# Mutating a nanobody against a Spirurina Ground-like domain-containing protein

Target: MRRPVVSATPASTTSTQTARKARGAVTISENKCNSIILEDLLTKNINETDPVASKRAIHKAAQEQVNDAVIDIICSDAGFTYIVSTSEYCEAQKEKVICFIYKKP

Starting nanobody (VHH): DVQLQASGGGSVQAGGSLRLSCVASQNLDDNYILGWYRQVPGSQRERVALIQDDRTVYAGSVEGRFTISRDNAKNSIYLQMNNLKPEDSAVYYCRALDGFDYWGQGTQVTVSS

Predicted starting complex, target first:
């Protein structure tokens, strides 16, 4: 069984070399978000100074707006890296707080 | 590279309407995140509307007044802007995202009282 893998580093790196967009697959690109529904969820709910509050607000909103999937959320003001297998994901940042959300397969 | 050409800006009175167009140099598949952003001098670009496949999202300040759409046969996206307000005055940029971030050159919208 092979799943898409998303890998990104915190905010300091940009790649312009990937032109590929893959539905249900992961590319090695700087595209940190492949879902406008998840992006809107993050953007409207990130608390710019509090990653714990952000995570909880996003989770609550997701229960209403993304009720067809189980989701995981990571938020931090200290940066992080990740490898996940998912077809729908988004990373967003407001000031210091970076959040990453994805649908579990 | 994808090249984007935005057009349709202009001057209108408050309460008026405009339709912005953005033509891409190549076909964009349904998974591209396409959208419109706007910028006033001295501020960062702000998201106005996004479309991906059959899904759309809007900034709260334009919801109910603006409609994003696309025409795949013409490689185009549109922003229908109704009930325009002076605070909608900005340069409007279209964007296409698929791992690379492509921007149009912008089109000016000016709404007078």
């Amino acid at each position: 069984m092979r799943r898409p893998v998303v890998s990104a580093t915190p905010a300091s790196t940009t790649s312009t070399q990937t032109a590929r967009k893959a539905r249900g697959a992961v590319t090695i690109s700087e595209n940190k978000c492949n879902s406008i529904i998840l992006e809107d969820l993050l953007t409207k709910n990130i608390n710019e100074t509090d990653p714990v509050a952000s995570k909880r607000a996003i989770h609550k909103a997701a229960q209403e707006q993304v009720n067809d999937a189980v989701i995981d959320i990571i938020c931090s003001d200290a940066g992080f890296t990740y490898i996940v297998s998912t077809s729908e994901y988004c990373e967003a940042q407001k000031e210091k707080v970076i959040c990453f959300i994805y649908k579990k397969p | 590279d994808v090249q984007l050409q935005a057009s349709g800006g202009g001057s209108v009175q408050a309460g008026g309407s405009l339709r912005l167009s953005c033509v891409a140099s190549q076909n964009l598949d349904d998974n591209y995140i396409l959208g419109w952003y706007r910028q006033v001098p001295g501020s960062q670009r702000e998201r106005v509307a996004l479309i991906q496949d059959d899904r759309t999202v809007y900034a709260g300040s334009v919801e109910g007044r603006f409609t994003i759409s696309r025409d795949n046969a013409k490689n185009s996206i549109y922003l229908q802007m109704n009930n325009l307000k002076p605070e909608d005055s900005a340069v409007y940029y279209c964007r296409a995202l698929d791992g690379f971030d492509y921007w149009g050159q912008g089109t000016q919208v000016t709404v007078s009282s």

The target is a Ground-like domain-containing protein from Spirurina, possibly just one domain of it. The site centers on its helical residues Ile36, Ile37, Glu39, Asp40, Thr43 and Lys44, with loop residues 30 to 35 and Glu88 alongside. The starting nanobody gathers Ile33, Leu50, Gln52, Arg55 and Val57 around target Ile36, and forms salt bridges from Arg47 to target Asp40 and from Arg55 to target Glu88.

All structures and outcomes here are model predictions, plausible but untested by experiment. Each variant is built on and compared with the baseline, the best design so far. Mutations are in the nanobody, and numbering is sequential along each chain, not by an antibody scheme.

## Leu97Arg

Leu97Arg, in CDR3, is predicted to be advantageous. Leucine only grazes target Asn31, whereas the long, positively charged arginine forms a salt bridge with target Glu39. That charge pairing probably explains the gain, though binder Arg47 also picks up a hydrogen bond to target Thr43. This variant becomes the baseline.

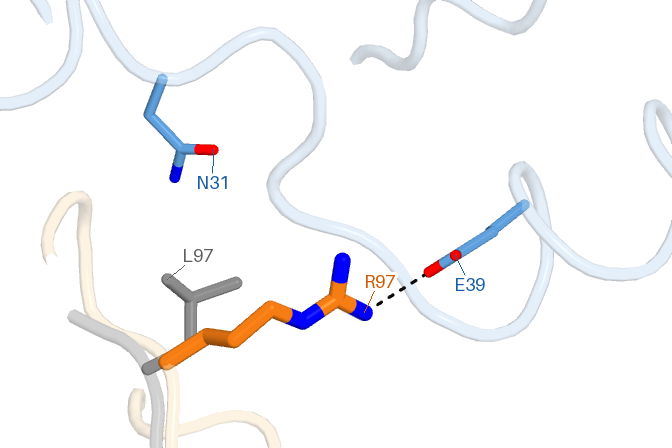
Leu97Arg beside target Asn31 and Glu39, with the old side chain gray, the new one orange and target residues blue. Each close-up shows one of several predicted models, with close polar atoms joined by dashes; the text counts only contacts that most of the models share.

## Asp29Glu

Asp29Glu, in CDR1, is predicted to be tolerated. Aspartate brushes target Lys21, and the longer glutamate finds no lasting partner. The pose shifts without a net benefit, so Asp29 stays.

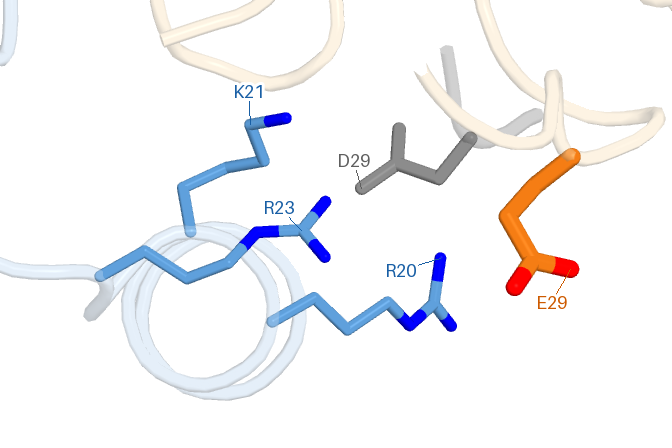
Asp29Glu with target Arg20, Lys21 and Arg23.

## Ile33Met

With Ile33Met, in CDR1, the modelled interface improves. Isoleucine rests against target Asn34 and Ile36; methionine keeps both and adds target Cys33 and Ser35. Its longer, unbranched side chain seems better able to follow the loop leading into the helix. Met33 joins the baseline.

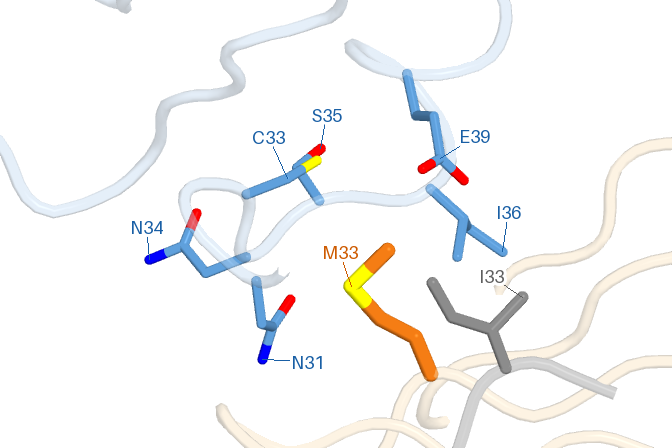
Ile33Met with target Asn31, Cys33, Asn34, Ser35, Ile36 and Glu39.

## Arg97Thr

Arg97Thr is predicted to be severely damaging. Short, neutral threonine cannot reproduce the salt bridge to target Glu39, and the complex no longer has a reliable pose from which to read new contacts. Arg97 stays.

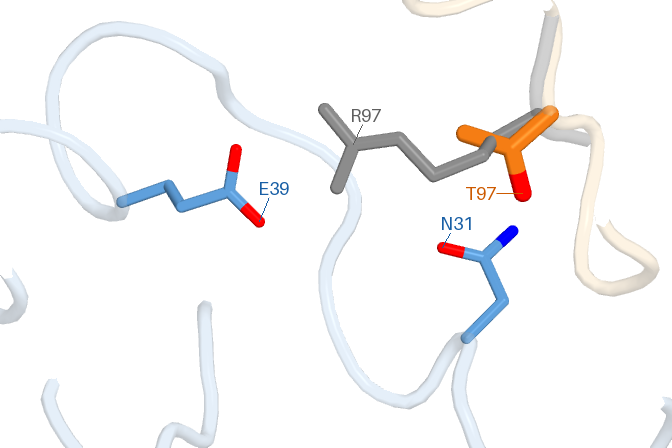
Arg97Thr laid onto the baseline pose, with target Asn31 and Glu39.

## Arg97Gln

The modelled interface deteriorates sharply with Arg97Gln. The salt bridge to target Glu39 gives way to a glancing contact with target Asn31. A fairly long polar side chain apparently cannot stand in for the charge in this baseline, which keeps its arginine.

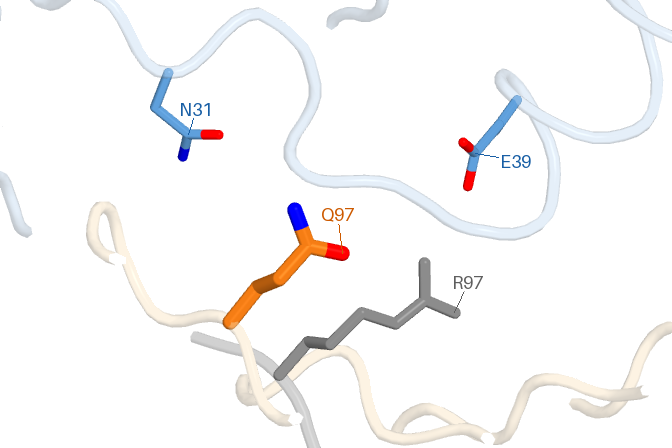
Arg97Gln with target Asn31 and Glu39.

## Gly99Arg

Gly99Arg, in CDR3, leaves predicted binding about the same. Glycine lightly touches target Asn31, and arginine makes no consistent target contact. Extra positive charge seems to offer little without a partner, and the mutation is not kept.

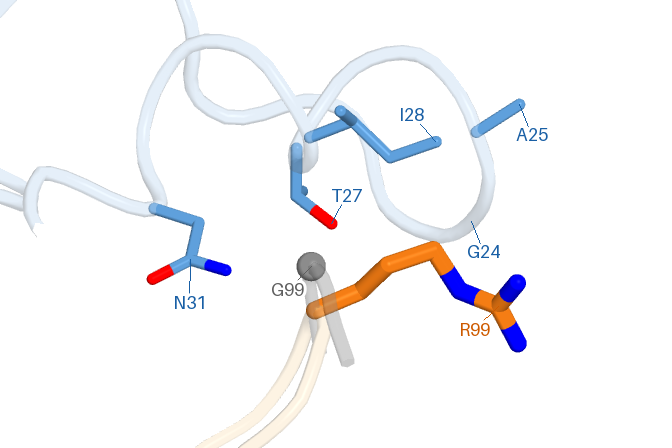
Gly99Arg with target Gly24, Ala25, Thr27, Ile28 and Asn31.

## Arg55Gly

Arg55Gly, in CDR2, is predicted to weaken binding. Arginine does two jobs here, lying against target Ile37 and pairing its charged tip with target Glu88. Glycine does neither and only skims target Ile36. Either loss could matter, as could the added backbone flexibility. Arg55 is retained.

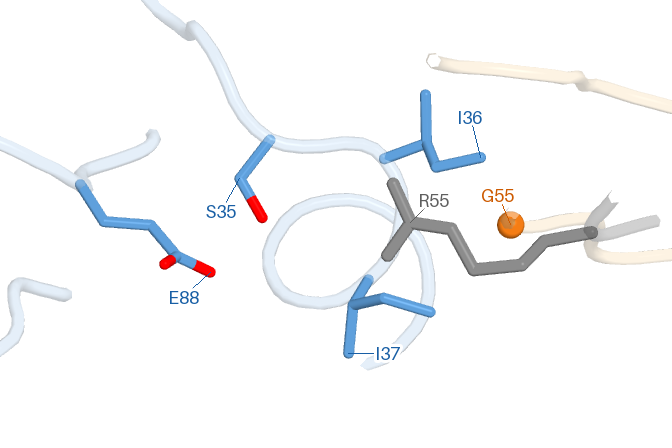
Arg55Gly with target Ser35, Ile36, Ile37 and Glu88.

## Arg97Ala

For Arg97Ala, the prediction is much weaker binding. Alanine has no steady contact with the target. Binder Arg95 takes over the salt bridge to target Glu39, but binder Val57 loses target Ile37, and binder Tyr58 loses its backbone hydrogen bond to target Lys44. A substitute bridge is evidently not enough here, and the baseline stands.

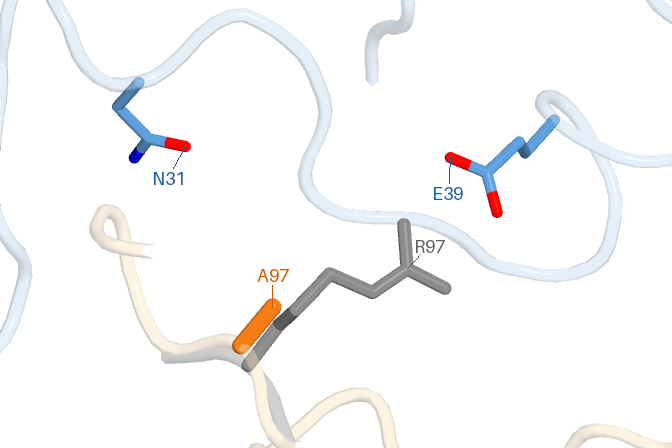
Arg97Ala with target Asn31 and Glu39.

## Val57Asn

Val57Asn, in CDR2, is predicted to be highly damaging. Valine nestles against target Ile36, Ile37 and Asp40, while polar asparagine, probably a poor match for the isoleucines, just grazes target Ile36 and Glu39.

The pose shifts, separating binder Arg47 from target Asp40 and binder Met33 from target Cys33. New hydrogen bonds, from binder Tyr37 to target Glu30 and from binder Arg97 to the backbone of target Glu30 and Asn31, do not compensate. Val57 stays.

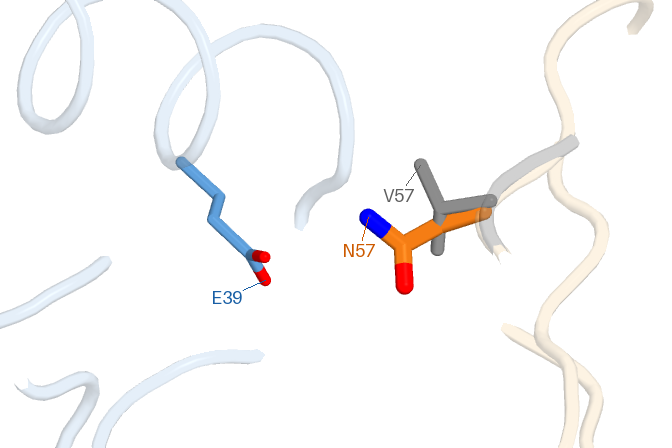
Val57Asn with target Glu39, the old binder laid onto the new pose.

## Leu50Gly

Leu50Gly, in CDR2, is predicted to strengthen binding greatly. The direct contact does not explain this: leucine sits against target Ile36, which glycine scarcely reaches.

The neighbors offer a clue. Binder Arg47 now lies against target Ile36 and adds a salt bridge to Glu39, a target residue that binder Met33 also reaches. Arg47 gives up its packing against target Asp40 and its hydrogen bond to Thr43, but keeps the Asp40 salt bridge and escapes the like charge of target Lys44. Removing the leucine plausibly makes room for this arrangement. Gly50 enters the baseline.

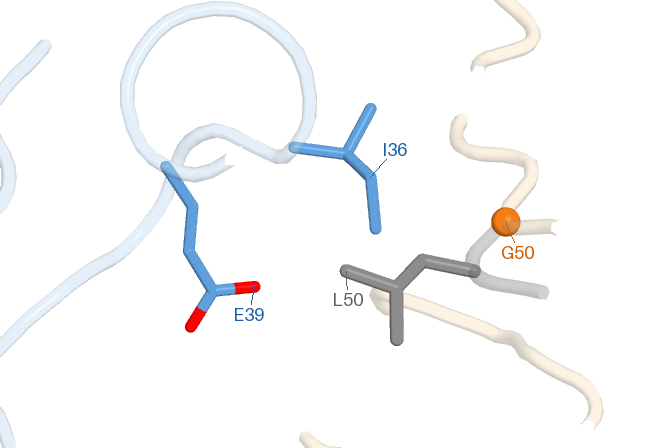
Leu50Gly with target Ile36 and Glu39.

## Gln52Tyr

With Gln52Tyr, in CDR2, the modelled interface deteriorates drastically. Glutamine hydrogen-bonds to the backbone of target Asn34 and Ile36 while also resting against Ile36. A bulky tyrosine ring probably cannot copy that amide geometry, though the variant yields no dependable pose to check. Gln52 is retained.

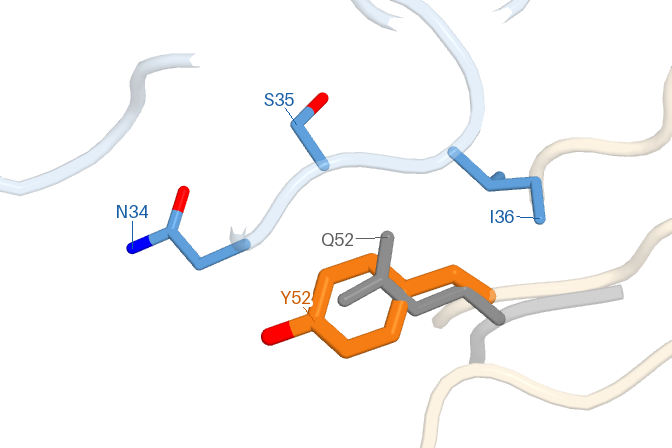
Gln52Tyr laid onto the baseline pose, with target Asn34, Ser35 and Ile36.

## Val57Ala

Val57Ala is predicted to be damaging. Alanine keeps valine's contact with target Asp40 but seems too small to reach target Ile36 and Ile37. Binder Met33 also loses target Glu39, and binder Arg47 loses target Ile36. The baseline is unchanged.

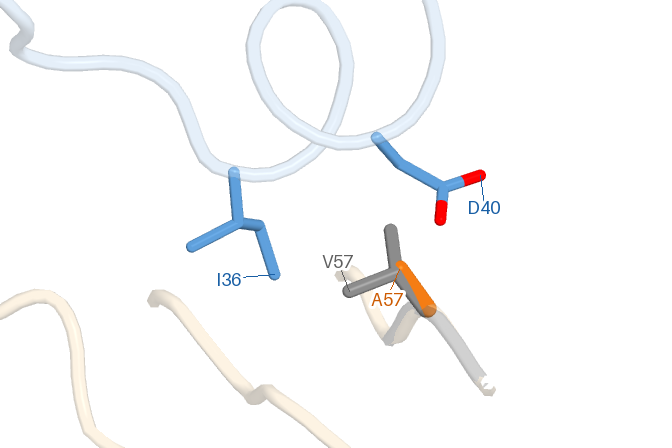
Val57Ala with target Ile36 and Asp40, the old binder laid onto the new pose.

## Ile51Leu

The modelled interface is essentially unchanged by Ile51Leu, in CDR2. Both isomers make only marginal contact with target Ile36, so their different branching probably matters little. Ile51 stays.

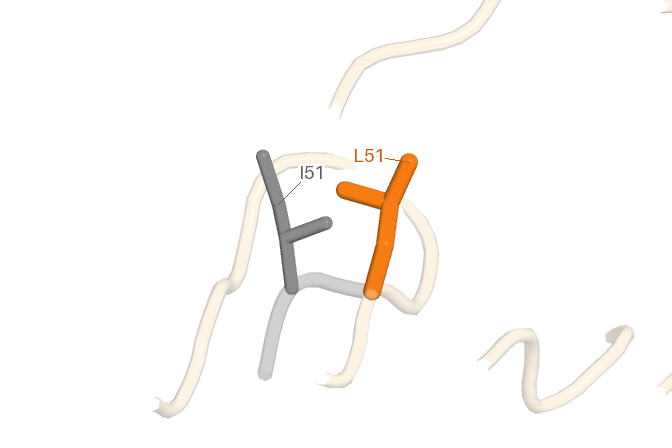
Ile51Leu, with no target residue near enough to draw.

## Arg97Asn

Arg97Asn is predicted to be tolerated. Asparagine gives up the salt bridge to target Glu39 and only brushes target Asn31 and Cys33. Binder Arg95 bridges to Glu39 instead, and binder Arg47 regains its packing against target Asp40, while binder Met33 loses target Glu39 and binder Val57 loses target Ile36.

Arg95 also stepped in with alanine at 97, so it cannot be the whole explanation. In the Gly50 baseline, Arg47 already pairs with target Glu39, which may make Arg97 less necessary. However, asparagine is not tried with Leu50, so residue and background cannot be separated. With no gain, Arg97 is kept.

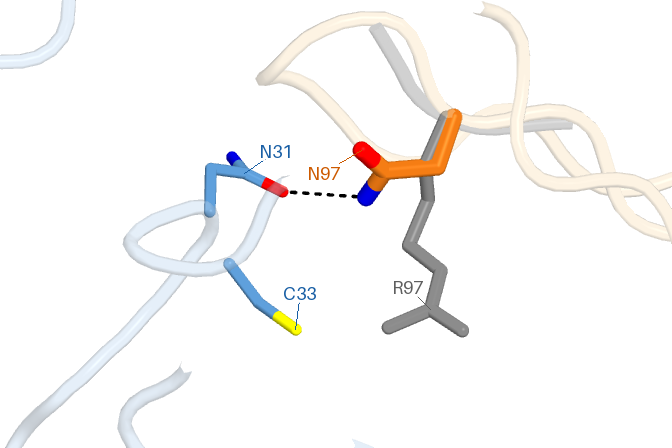
Arg97Asn with target Asn31 and Cys33, the old binder laid onto the new pose.

## Val57Ile

Binding is predicted to weaken with Val57Ile. Isoleucine holds on to target Ile36 and Asp40 but loses target Ile37. As with alanine, binder Met33 parts from target Glu39 and binder Arg47 from target Ile36. Since both smaller and larger hydrophobic residues fare worse, shape appears to matter here. Valine remains.

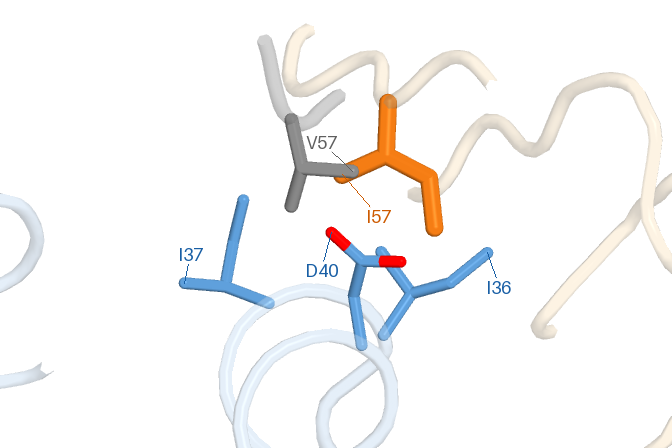
Val57Ile with target Ile36, Ile37 and Asp40.

## Leu34Ile

Leu34Ile, in CDR1, has a neutral predicted effect. Either side chain has only a fleeting contact with target Ile36, suggesting a minor role at the interface. The baseline keeps Leu34.

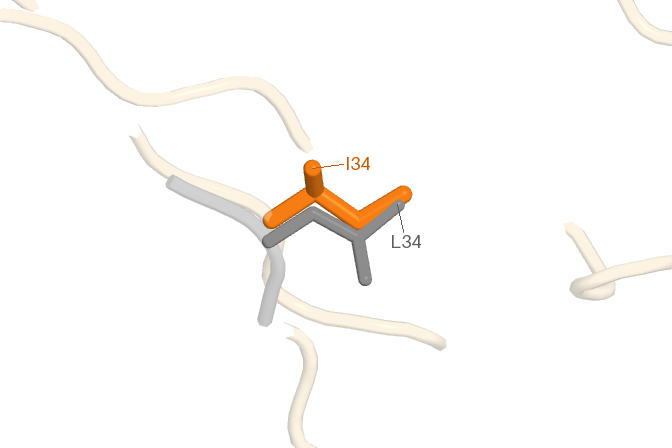
Leu34Ile, with no target residue close enough to show.

## Tyr58Phe

Tyr58Phe, in CDR2, is predicted to be tolerated. The hydrogen bond to target Lys44 comes from the binder's backbone, so it survives removal of the ring hydroxyl. The mutation is not carried forward.

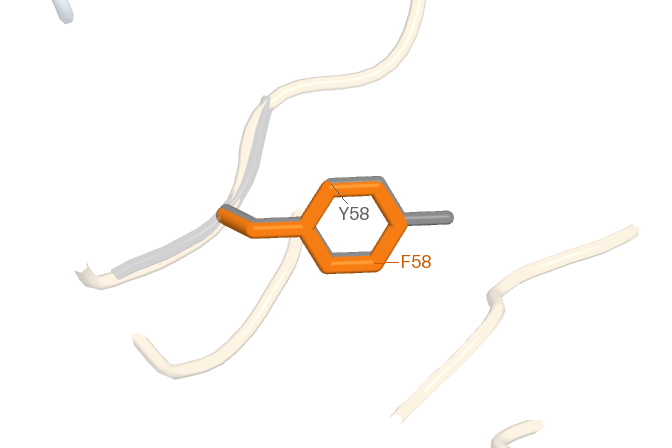
Tyr58Phe, with no target residue within drawing range.

## The resulting design

The best design combines Ile33Met, Leu50Gly and Leu97Arg. Its interface is modelled with confidence, and it is predicted to bind far better than the starting nanobody.

Final sequence: DVQLQASGGGSVQAGGSLRLSCVASQNLDDNYMLGWYRQVPGSQRERVAGIQDDRTVYAGSVEGRFTISRDNAKNSIYLQMNNLKPEDSAVYYCRARDGFDYWGQGTQVTVSS

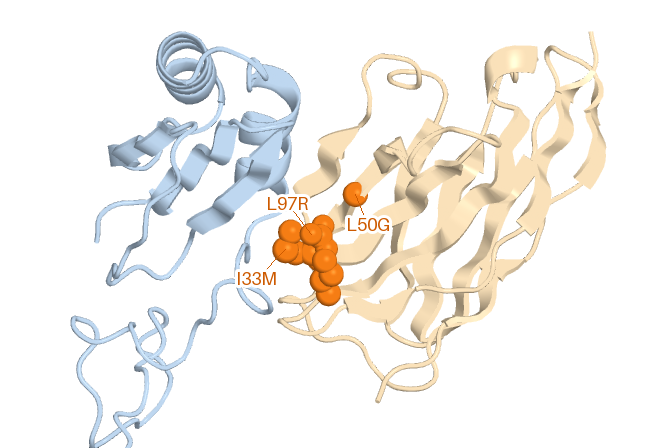
The final complex, target pale blue and binder pale orange, with side chains that differ from the start as orange spheres.

## What this target wants from a binder

The predictions favor a closely fitted surface around target Ile36 and Ile37. On the binder, that means flexible methionine at 33 along the loop, glutamine at 52 to hydrogen-bond with the target backbone, and compact, hydrophobic valine at 57. Glycine is favored over leucine at 50, apparently because it leaves space for Arg47.

They also favor positive charges that meet specific acids: binder Arg47 with target Glu39 and Asp40, Arg55 with target Glu88, and Arg97 with target Glu39. Binder position 58 contributes through its backbone and accepts either tyrosine or phenylalanine.

The changes to avoid, by these predictions, are tyrosine at 52, glycine at 55, and asparagine, alanine or isoleucine at 57. Replacing Arg97 is risky, with only asparagine tolerated, in the Gly50 background. The substitutions tried at the marginal positions 29, 34, 51 and 99 offer no predicted gain.